The target is a DUF7296 domain-containing protein from Bacillus.

Target sequence: MMAWFRYCDMYSGGYKKTDYDYIFIEAETEDDADEMFERRLGVDPYGCACACCGSDFSSYEVDERVVNEASMRDGVLVIKTI

Starting minibinder: MRVFELIPKGYIIHIIVKKDNSVTAYVYPNDGSSDEPLTIFKAELVDNIFEIVVEKAKAFFKENGIDPSKYLN

Here is the predicted structure of the unmutated complex.
């Protein structure tokens, strides 16, 4: 069963880690989504550039409707496995 | 602009949809062997755009005798 995972760049350390504000990845598990994230974005989804600022990314599972709505906006990357 | 990536076996289709509904699709090997696209397609946005760009990529591989599974890690 495929699911959707949303990654939000939190601007840890005061700068973006990717070209996108939100990244959505379709995968069977969060571990698979994390692997795809690192492969395609070139950054660690669990990175922490500033310990006092918290994690570089906030991530959680979302419904496909959330992905479809967000895909209409700038600053969003949608990755679909086929 | 809206950005999508489709990840079929062995390759990546990077899709940019502009506000005027023009679509550009870039095909890359999925093994990191090249930063240059293998090919580029232009289209207009329609409901089945993902199917269209996948079929164009498959046709490209067939026409050039390329088995994209060679790009698997």
């Amino acid at each position: 069963m495929m699911a959707w995972f949303r990654y939000c760049d939190m601007y840890s350390g005061g700068y973006k880690k990717t070209d996108y504000d939100y990244i959505f990845i379709e995968a069977e598990t969060e571990d698979d989504a994390d692997e795809m994230f690192e492969r395609r974005l070139g950054v660690d989804p669990y990175g922490c550039a500033c310990a006092c600022c918290g994690s570089d990314f906030s991530s959680y599972e979302v419904d496909e409707r959330v992905v479809n709505e967000a895909s209409m906006r700038d600053g969003v990357l949608v990755i679909k496995t086929i | 602009m809206r950005v999508f990536e489709l990840i079929p076996k062995g390759y990546i289709i990077h899709i940019i949809v502009k506000k005027d509904n023009s679509v550009t699709a870039y095909v890359y090997p999925n093994d990191g062997s090249s930063d240059e696209p293998l090919t580029i397609f232009k289209a207009e946005l329609v409901d089945n755009i993902f199917e269209i760009v996948v079929e164009k990529a498959k046709a490209f591989f067939k026409e050039n005798g390329i088995d994209p599974s060679k790009y698997l890690n």

All structures and binding effects here are computed estimates that experiments would have to confirm.

Problem. The binder's Arg2, in its first strand, hydrogen-bonds to the backbone of target Ser71 and rests against Met72. Its Leu6 touches target Lys80 and Ile82. Is it true that Arg2 to Trp with Leu6 to Phe would leave binding unaffected?

Solution. No, predicted binding drops sharply, and the mutant has no reliable bound arrangement. Two bulky rings may be hard to accommodate along this strand, though neither can be blamed alone. The starting design remains the baseline.

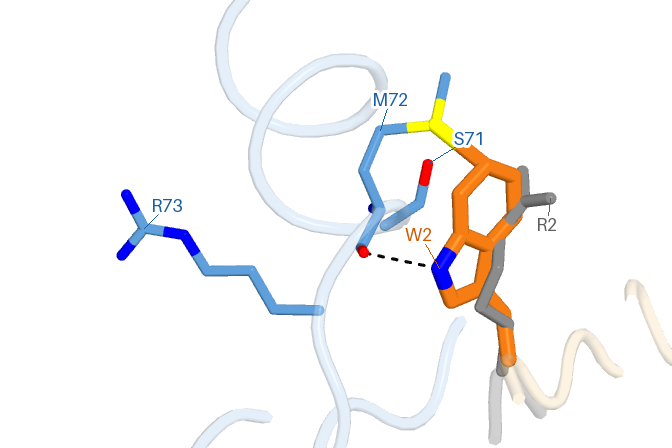
Arg2 to Trp, with the old side chain in gray, the new one in orange, and target Ser71, Met72 and Arg73 in blue. Here and below, any dashes link polar atoms that lie close in one sampled model; the text follows the consensus of the predictions, so the two can differ.

Problem. Binder Arg2 meets target Ser71 and Met72, while Val54, in the binder's helix, only grazes target Ile82. Does Arg2 to Gln with Val54 to Ile weaken or strengthen the association?

Solution. It weakens it greatly in the prediction. Yet Gln2 keeps arginine's contacts, and Ile54 settles against target Ile82, so the contacts do not explain the loss. Arginine's charge or the fit of the helix could matter.

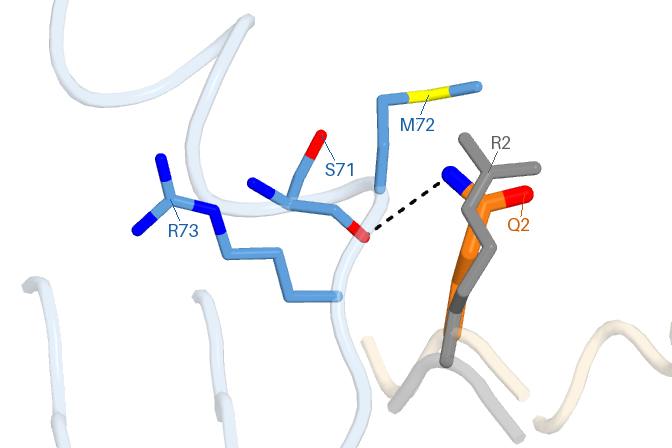
Arg2 to Gln beside target Ser71, Met72 and Arg73.

Problem. Binder Ile7 lies against target Met36 and Ile79 and forms backbone hydrogen bonds with Lys80 and Ile82. Binder Asn73, in a loop, brushes target Arg39. Would Ile7 to Tyr with Asn73 to Tyr disrupt binding?

Solution. Yes, binding is predicted to suffer. Tyr7 keeps the side-chain contacts but loses the backbone bond to Ile82, while Tyr73 leans on target Arg39. Binder Glu5 shifts its packing from target Ile79 to Arg40, and binder Ile12 leaves Arg40. The larger ring at position 7 may pry up the strand's end, though the mutations are not separated.

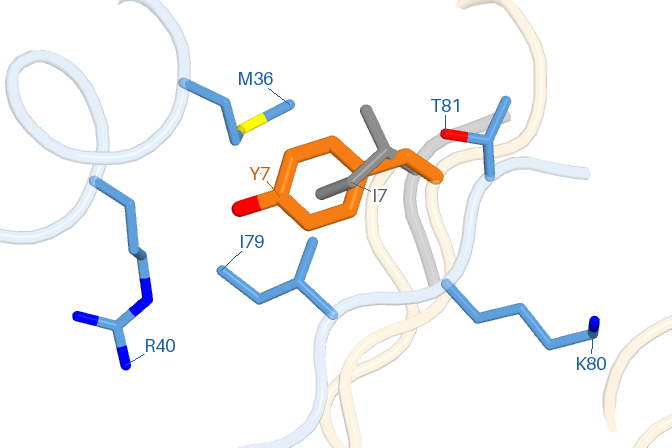
Ile7 to Tyr among target Met36, Arg40, Ile79, Lys80 and Thr81.

Problem. Binder Arg2 reaches the target helix carrying Ser71 and Met72. After Arg2 to Pro alone, how well does this binder bind?

Solution. Probably far less well, since the model finds no convincing complex. Proline cannot donate a hydrogen bond and suits strands poorly, so it may both remove the link to Ser71 and distort the neighboring backbone.

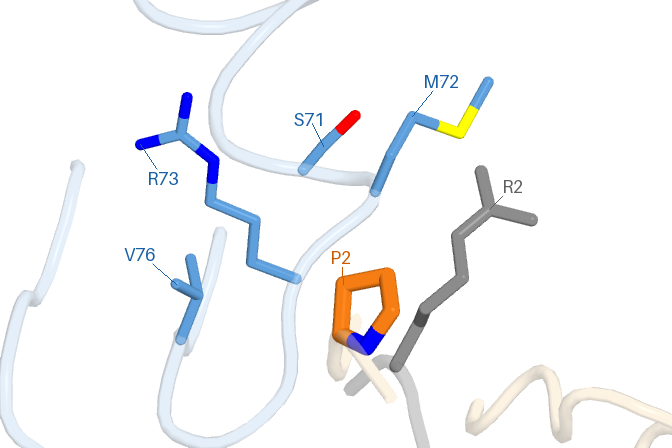
Arg2 to Pro near target Ser71, Met72, Arg73 and Val76.

Problem. Asn30, in a binder loop, makes a backbone hydrogen bond to target Arg39. Is it true that Asn30 to Leu would leave binding unaffected?

Solution. No, predicted binding rises. Leu30 keeps the backbone bond and adds side-chain contact with Arg39. Arginine has a hydrocarbon stem beneath its charged tip, which probably suits leucine better than polar asparagine. This mutant becomes the baseline, and Leu30 is carried forward.

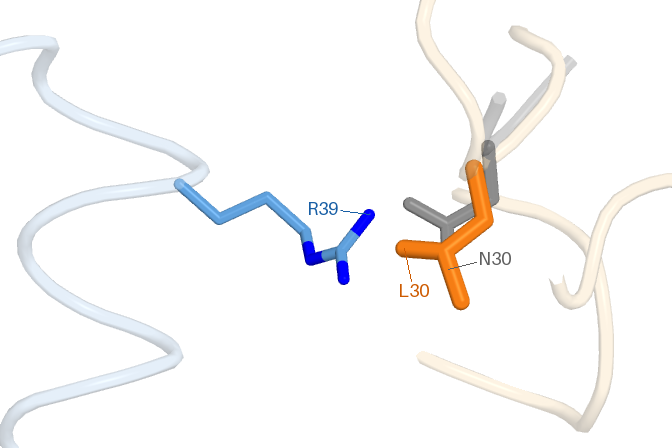
Asn30 to Leu next to target Arg39.

Problem. Binder Phe4 sits against target Ser71 and Val78. Binder Ile7 touches target Met36 and Ile79, its backbone pairing with Lys80 and Ile82. Does Phe4 to Val with Ile7 to Tyr weaken or strengthen the association?

Solution. It is predicted to weaken it severely, leaving no trustworthy docking. Valine may be too short to replace the ring, and Tyr7 has already appeared in a poorer mutant. Their shares of the loss are unknown.

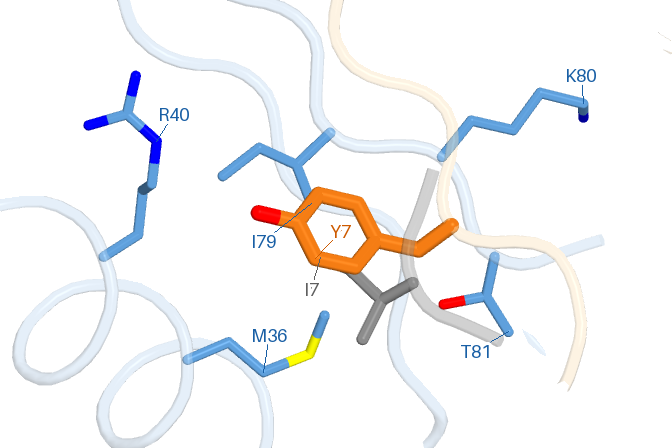
Ile7 to Tyr with target Met36, Arg40, Ile79, Lys80 and Thr81.

Problem. Binder Leu6 contacts target Lys80 and Ile82, and binder Val54 lies just within reach of Ile82. Would Leu6 to Val with Val54 to Ala disrupt binding?

Solution. Yes, the computed disruption is large, and the binder's placement becomes uncertain. Both side chains shrink, which plausibly hollows out the nonpolar surface that receives the target's final residue, Ile82.

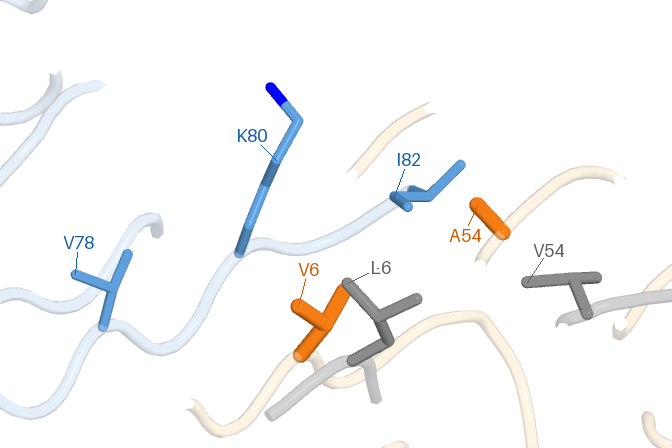
Leu6 to Val and Val54 to Ala around target Val78, Lys80 and Ile82.

Problem. Binder Glu5 forms a salt bridge with target Arg40, touches Leu77 and Ile79, and pairs through its backbone with Val78 and Lys80. Binder Ile7 covers target Met36 and Ile79. After Glu5 to Asn with Ile7 to Trp, how well does this binder bind?

Solution. Probably much less well, and no dependable complex emerges. Neutral asparagine cannot form the salt bridge, and tryptophan may crowd a site that accommodates isoleucine. Either could be responsible.

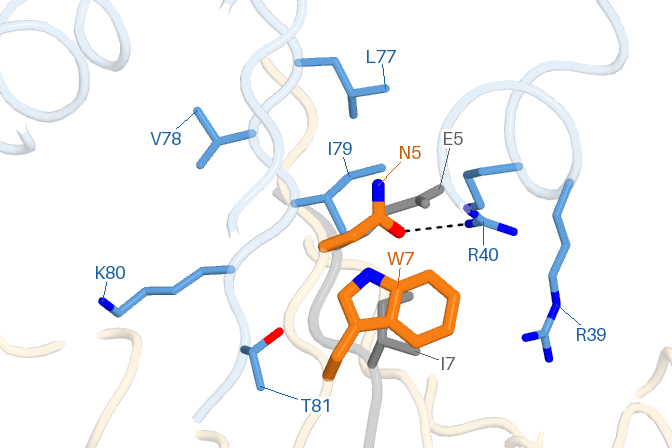
Glu5 to Asn and Ile7 to Trp facing target Arg39, Arg40 and the strand from Leu77 to Thr81.

Problem. Binder Met1 makes a backbone hydrogen bond to target Asp74, and binder Glu5 reaches target Arg40, Leu77 and Ile79. Is it true that Met1 to Tyr with Glu5 to Asp would leave binding unaffected?

Solution. No, predicted binding falls steeply. Tyr1 keeps the backbone bond. Asp5 retains the salt bridge and strand pairing but lies against Arg40 and Ile79, missing Leu77. Binder His14 gains a hydrogen bond to Arg40, while binder Ile12 loses Arg40 and Pro8 loses target Ile82. The shorter acid may force this rearrangement, although Tyr1 could contribute.

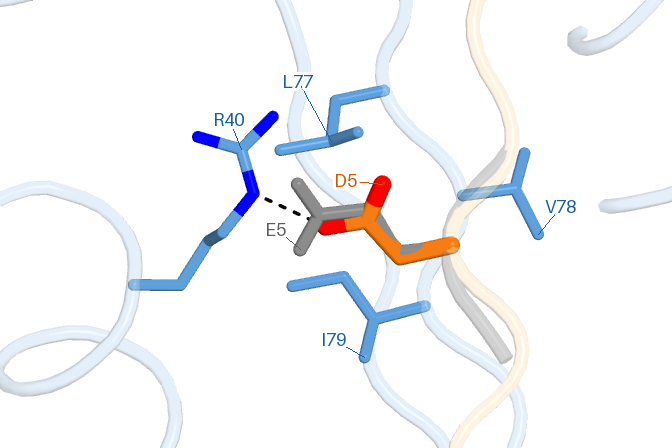
Glu5 to Asp beside target Arg40, Leu77, Val78 and Ile79.

Problem. The ring of binder Phe4 meets target Ser71 and Val78, and binder Asn73 skims target Arg39. Does Phe4 to Leu with Asn73 to Gly weaken or strengthen the association?

Solution. It weakens it markedly in the model, which cannot place the binder with confidence. Leucine is hydrophobic but lacks the broad, flat face that this spot may need. An effect of the more flexible glycine cannot be excluded.

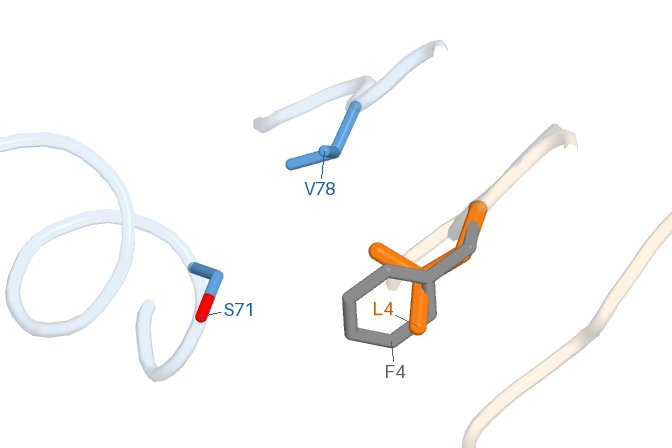
Phe4 to Leu against target Ser71 and Val78.

Problem. Binder Glu5 lies across target Leu77 and Ile79 and salt-bridges to Arg40. Would Glu5 to Lys alone disrupt binding?

Solution. Yes, the predicted loss is severe, with no credible bound position. Lysine has a hydrocarbon stretch, but its positive charge probably turns attraction to Arg40 into repulsion.

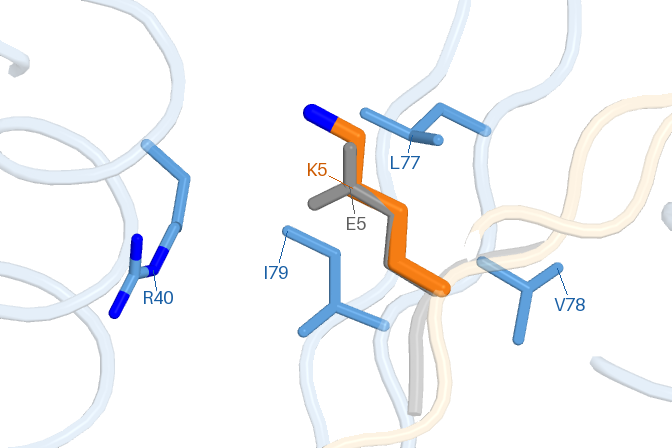
Glu5 to Lys near target Arg40, Leu77, Val78 and Ile79.

Problem. Binder Leu6 nestles against target Lys80 and Ile82. After Leu6 to Ile, how well does this binder bind?

Solution. Probably less well than before. Ile6 holds on to Ile82 but loses Lys80, and binder Val54 comes into contact with Ile82. Isoleucine has leucine's size but branches closer to the backbone, so shape seems to matter, perhaps by leaving the stem of Lys80 uncovered.

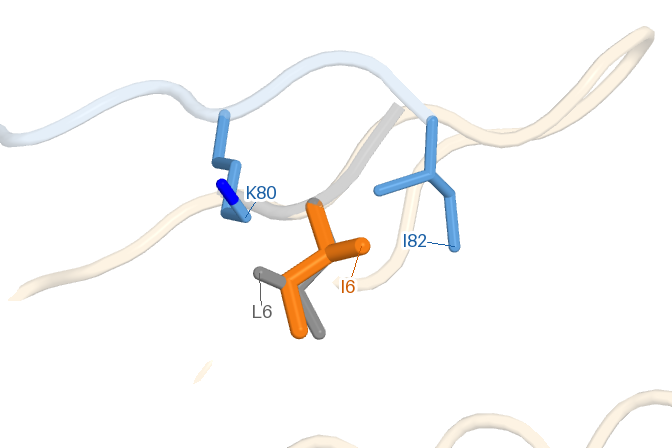
Leu6 to Ile with target Lys80 and Ile82.

Problem. Binder Phe4 spans Ser71 on a target helix and Val78 on a target strand. Is it true that Phe4 to Asp would leave binding unaffected?

Solution. No, expected binding drops a long way. The binder adopts a different position, where Asp4 makes no lasting contact with the target. Burying a small charged group against Val78 is probably costly. Together with the valine and leucine mutants, this suggests a need for a large nonpolar side chain.

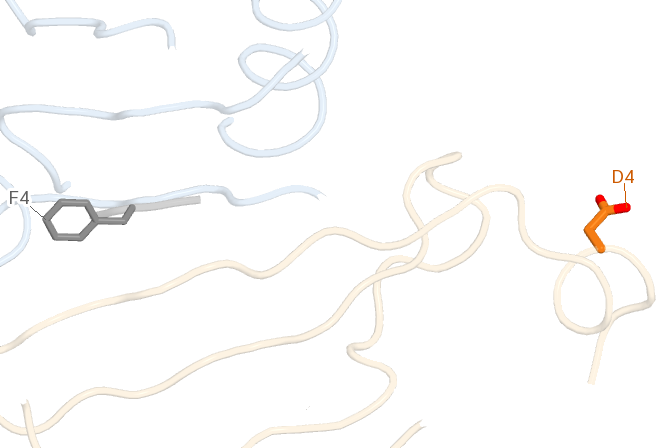
Phe4 to Asp, with the old binder overlaid on the new pose and no target residue near enough to draw.

Problem. Binder Val3 touches target Tyr20 and Leu77, and its backbone pairs with Val78. Does Val3 to Ile weaken or strengthen the association?

Solution. It weakens it greatly, according to the prediction. The backbone pairing survives, but both side-chain contacts disappear. Isoleucine is only one carbon larger, which suggests a tight fit that the extra bulk spoils.

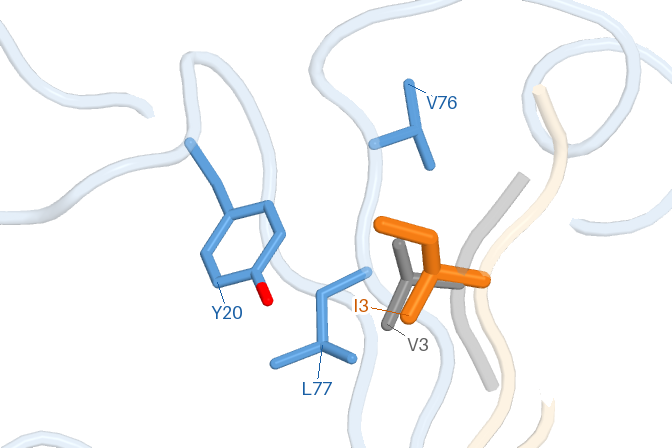
Val3 to Ile beside target Tyr20, Val76 and Leu77.

Problem. Pro8, at the end of the binder's first strand, touches target Ile82. Ile15, in its second strand, has no consistent target contact. Would Pro8 to Val with Ile15 to Leu disrupt binding?

Solution. No, predicted binding improves. Val8 still meets Ile82, and Leu15 still has no regular partner on the target. From the binder's helix, Phe50 now contacts target Lys80 and Val54 contacts Ile82, while binder Leu6 releases Lys80 and Leu30 stops leaning on target Arg39. Valine may suit the strand better than proline, or Leu15 may adjust the core beneath the helix. Neither is tested alone, and both join Leu30 in the new baseline.

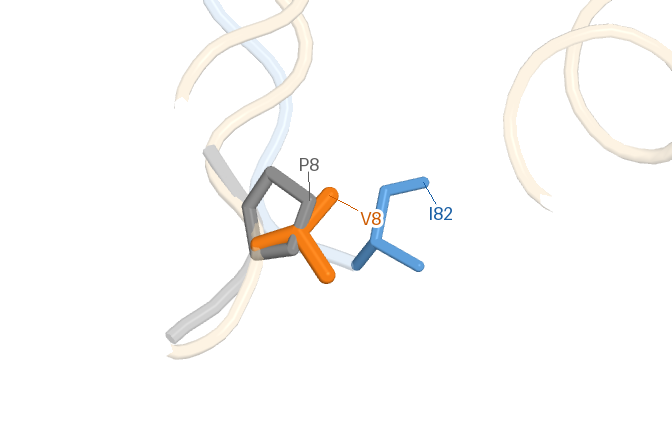
Pro8 to Val next to target Ile82.

Problem. Binder Leu6 now rests on target Ile82, and His14, in the binder's second strand, lightly touches target Tyr20. After Leu6 to Asp with His14 to Val, how well does this binder bind?

Solution. Probably far less well, as no bound structure is predicted reliably. Aspartate likely puts an unwelcome charge beside nonpolar Ile82, even with target Lys80 nearby. Losing the histidine may also contribute.

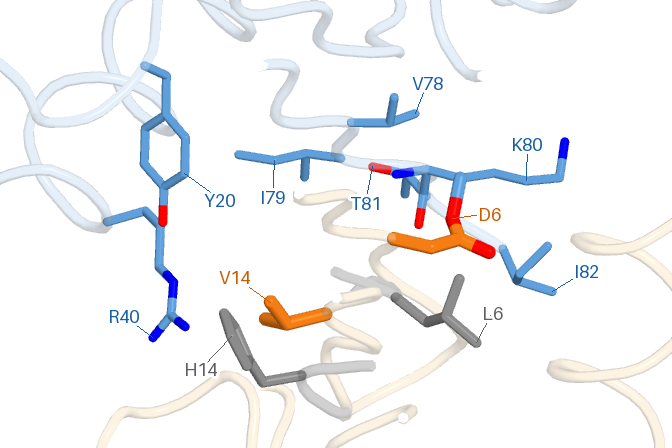
Leu6 to Asp and His14 to Val near target Tyr20, Arg40 and Val78 through Ile82.

Problem. Binder His14 makes only glancing contact with target Tyr20. Is it true that His14 to Phe would leave binding unaffected?

Solution. No, computed binding declines sharply. Phe14 touches Tyr20 just as faintly, so the contacts offer no explanation. Histidine's polar ring may matter in a way they do not reveal, since both mutants with a nonpolar replacement fare badly. The baseline stands.

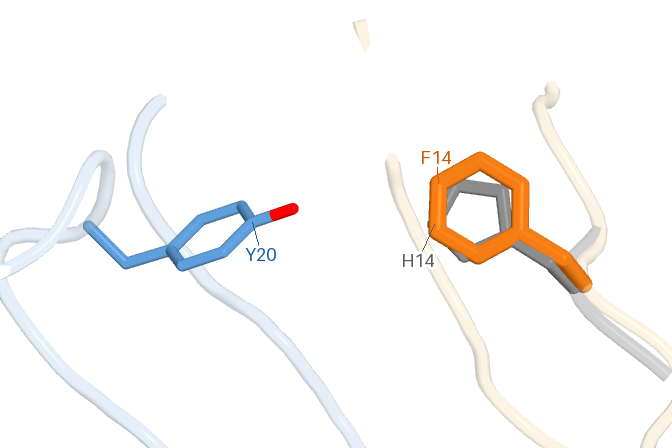
His14 to Phe beside target Tyr20.

The best design combines Pro8 to Val, Ile15 to Leu and Asn30 to Leu. It is predicted to bind far better than the starting design, with a confidently modelled interface.

Final sequence: MRVFELIVKGYIIHLIVKKDNSVTAYVYPLDGSSDEPLTIFKAELVDNIFEIVVEKAKAFFKENGIDPSKYLN

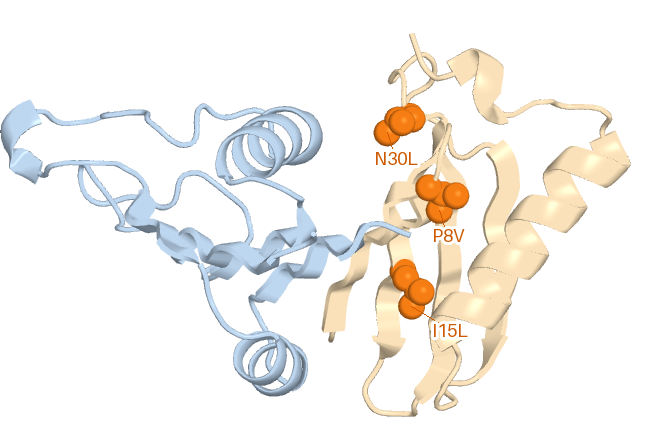
The final complex, with the target in pale blue, the binder in pale orange and the mutated side chains as orange spheres.

The predictions favor a binder strand that pairs its backbone with target Val78, Lys80 and Ile82 and carries closely fitted side chains. Along that strand they favor arginine at position 2 for target Ser71 and Met72, compact valine at 3 for Tyr20 and Leu77, and phenylalanine at 4 for Ser71 and Val78. Position 5 seems to need glutamate's charge for target Arg40 and perhaps its length for Leu77. Leucine at 6 suits target Ile82, and isoleucine at 7 suits Met36 and Ile79.

Around this strand, the best model has binder Ile12 against target Arg40, Phe50 against Lys80, and Val8 and Val54 against Ile82. Val8 and Leu15 are supported only as a pair. Leu30 helps when introduced, though its contacts with target Arg39 are not evident in the final interface.

The predictions argue against proline at binder position 2, extra bulk at 3, aspartate at 4, a positive charge at 5 and phenylalanine at 14. Less certainly, they disfavor aromatic rings at 7 and aspartate at 6. Even valine to isoleucine at 3 and leucine to isoleucine at 6 lower predicted binding, so this target appears to demand the right shape as well as the right chemistry.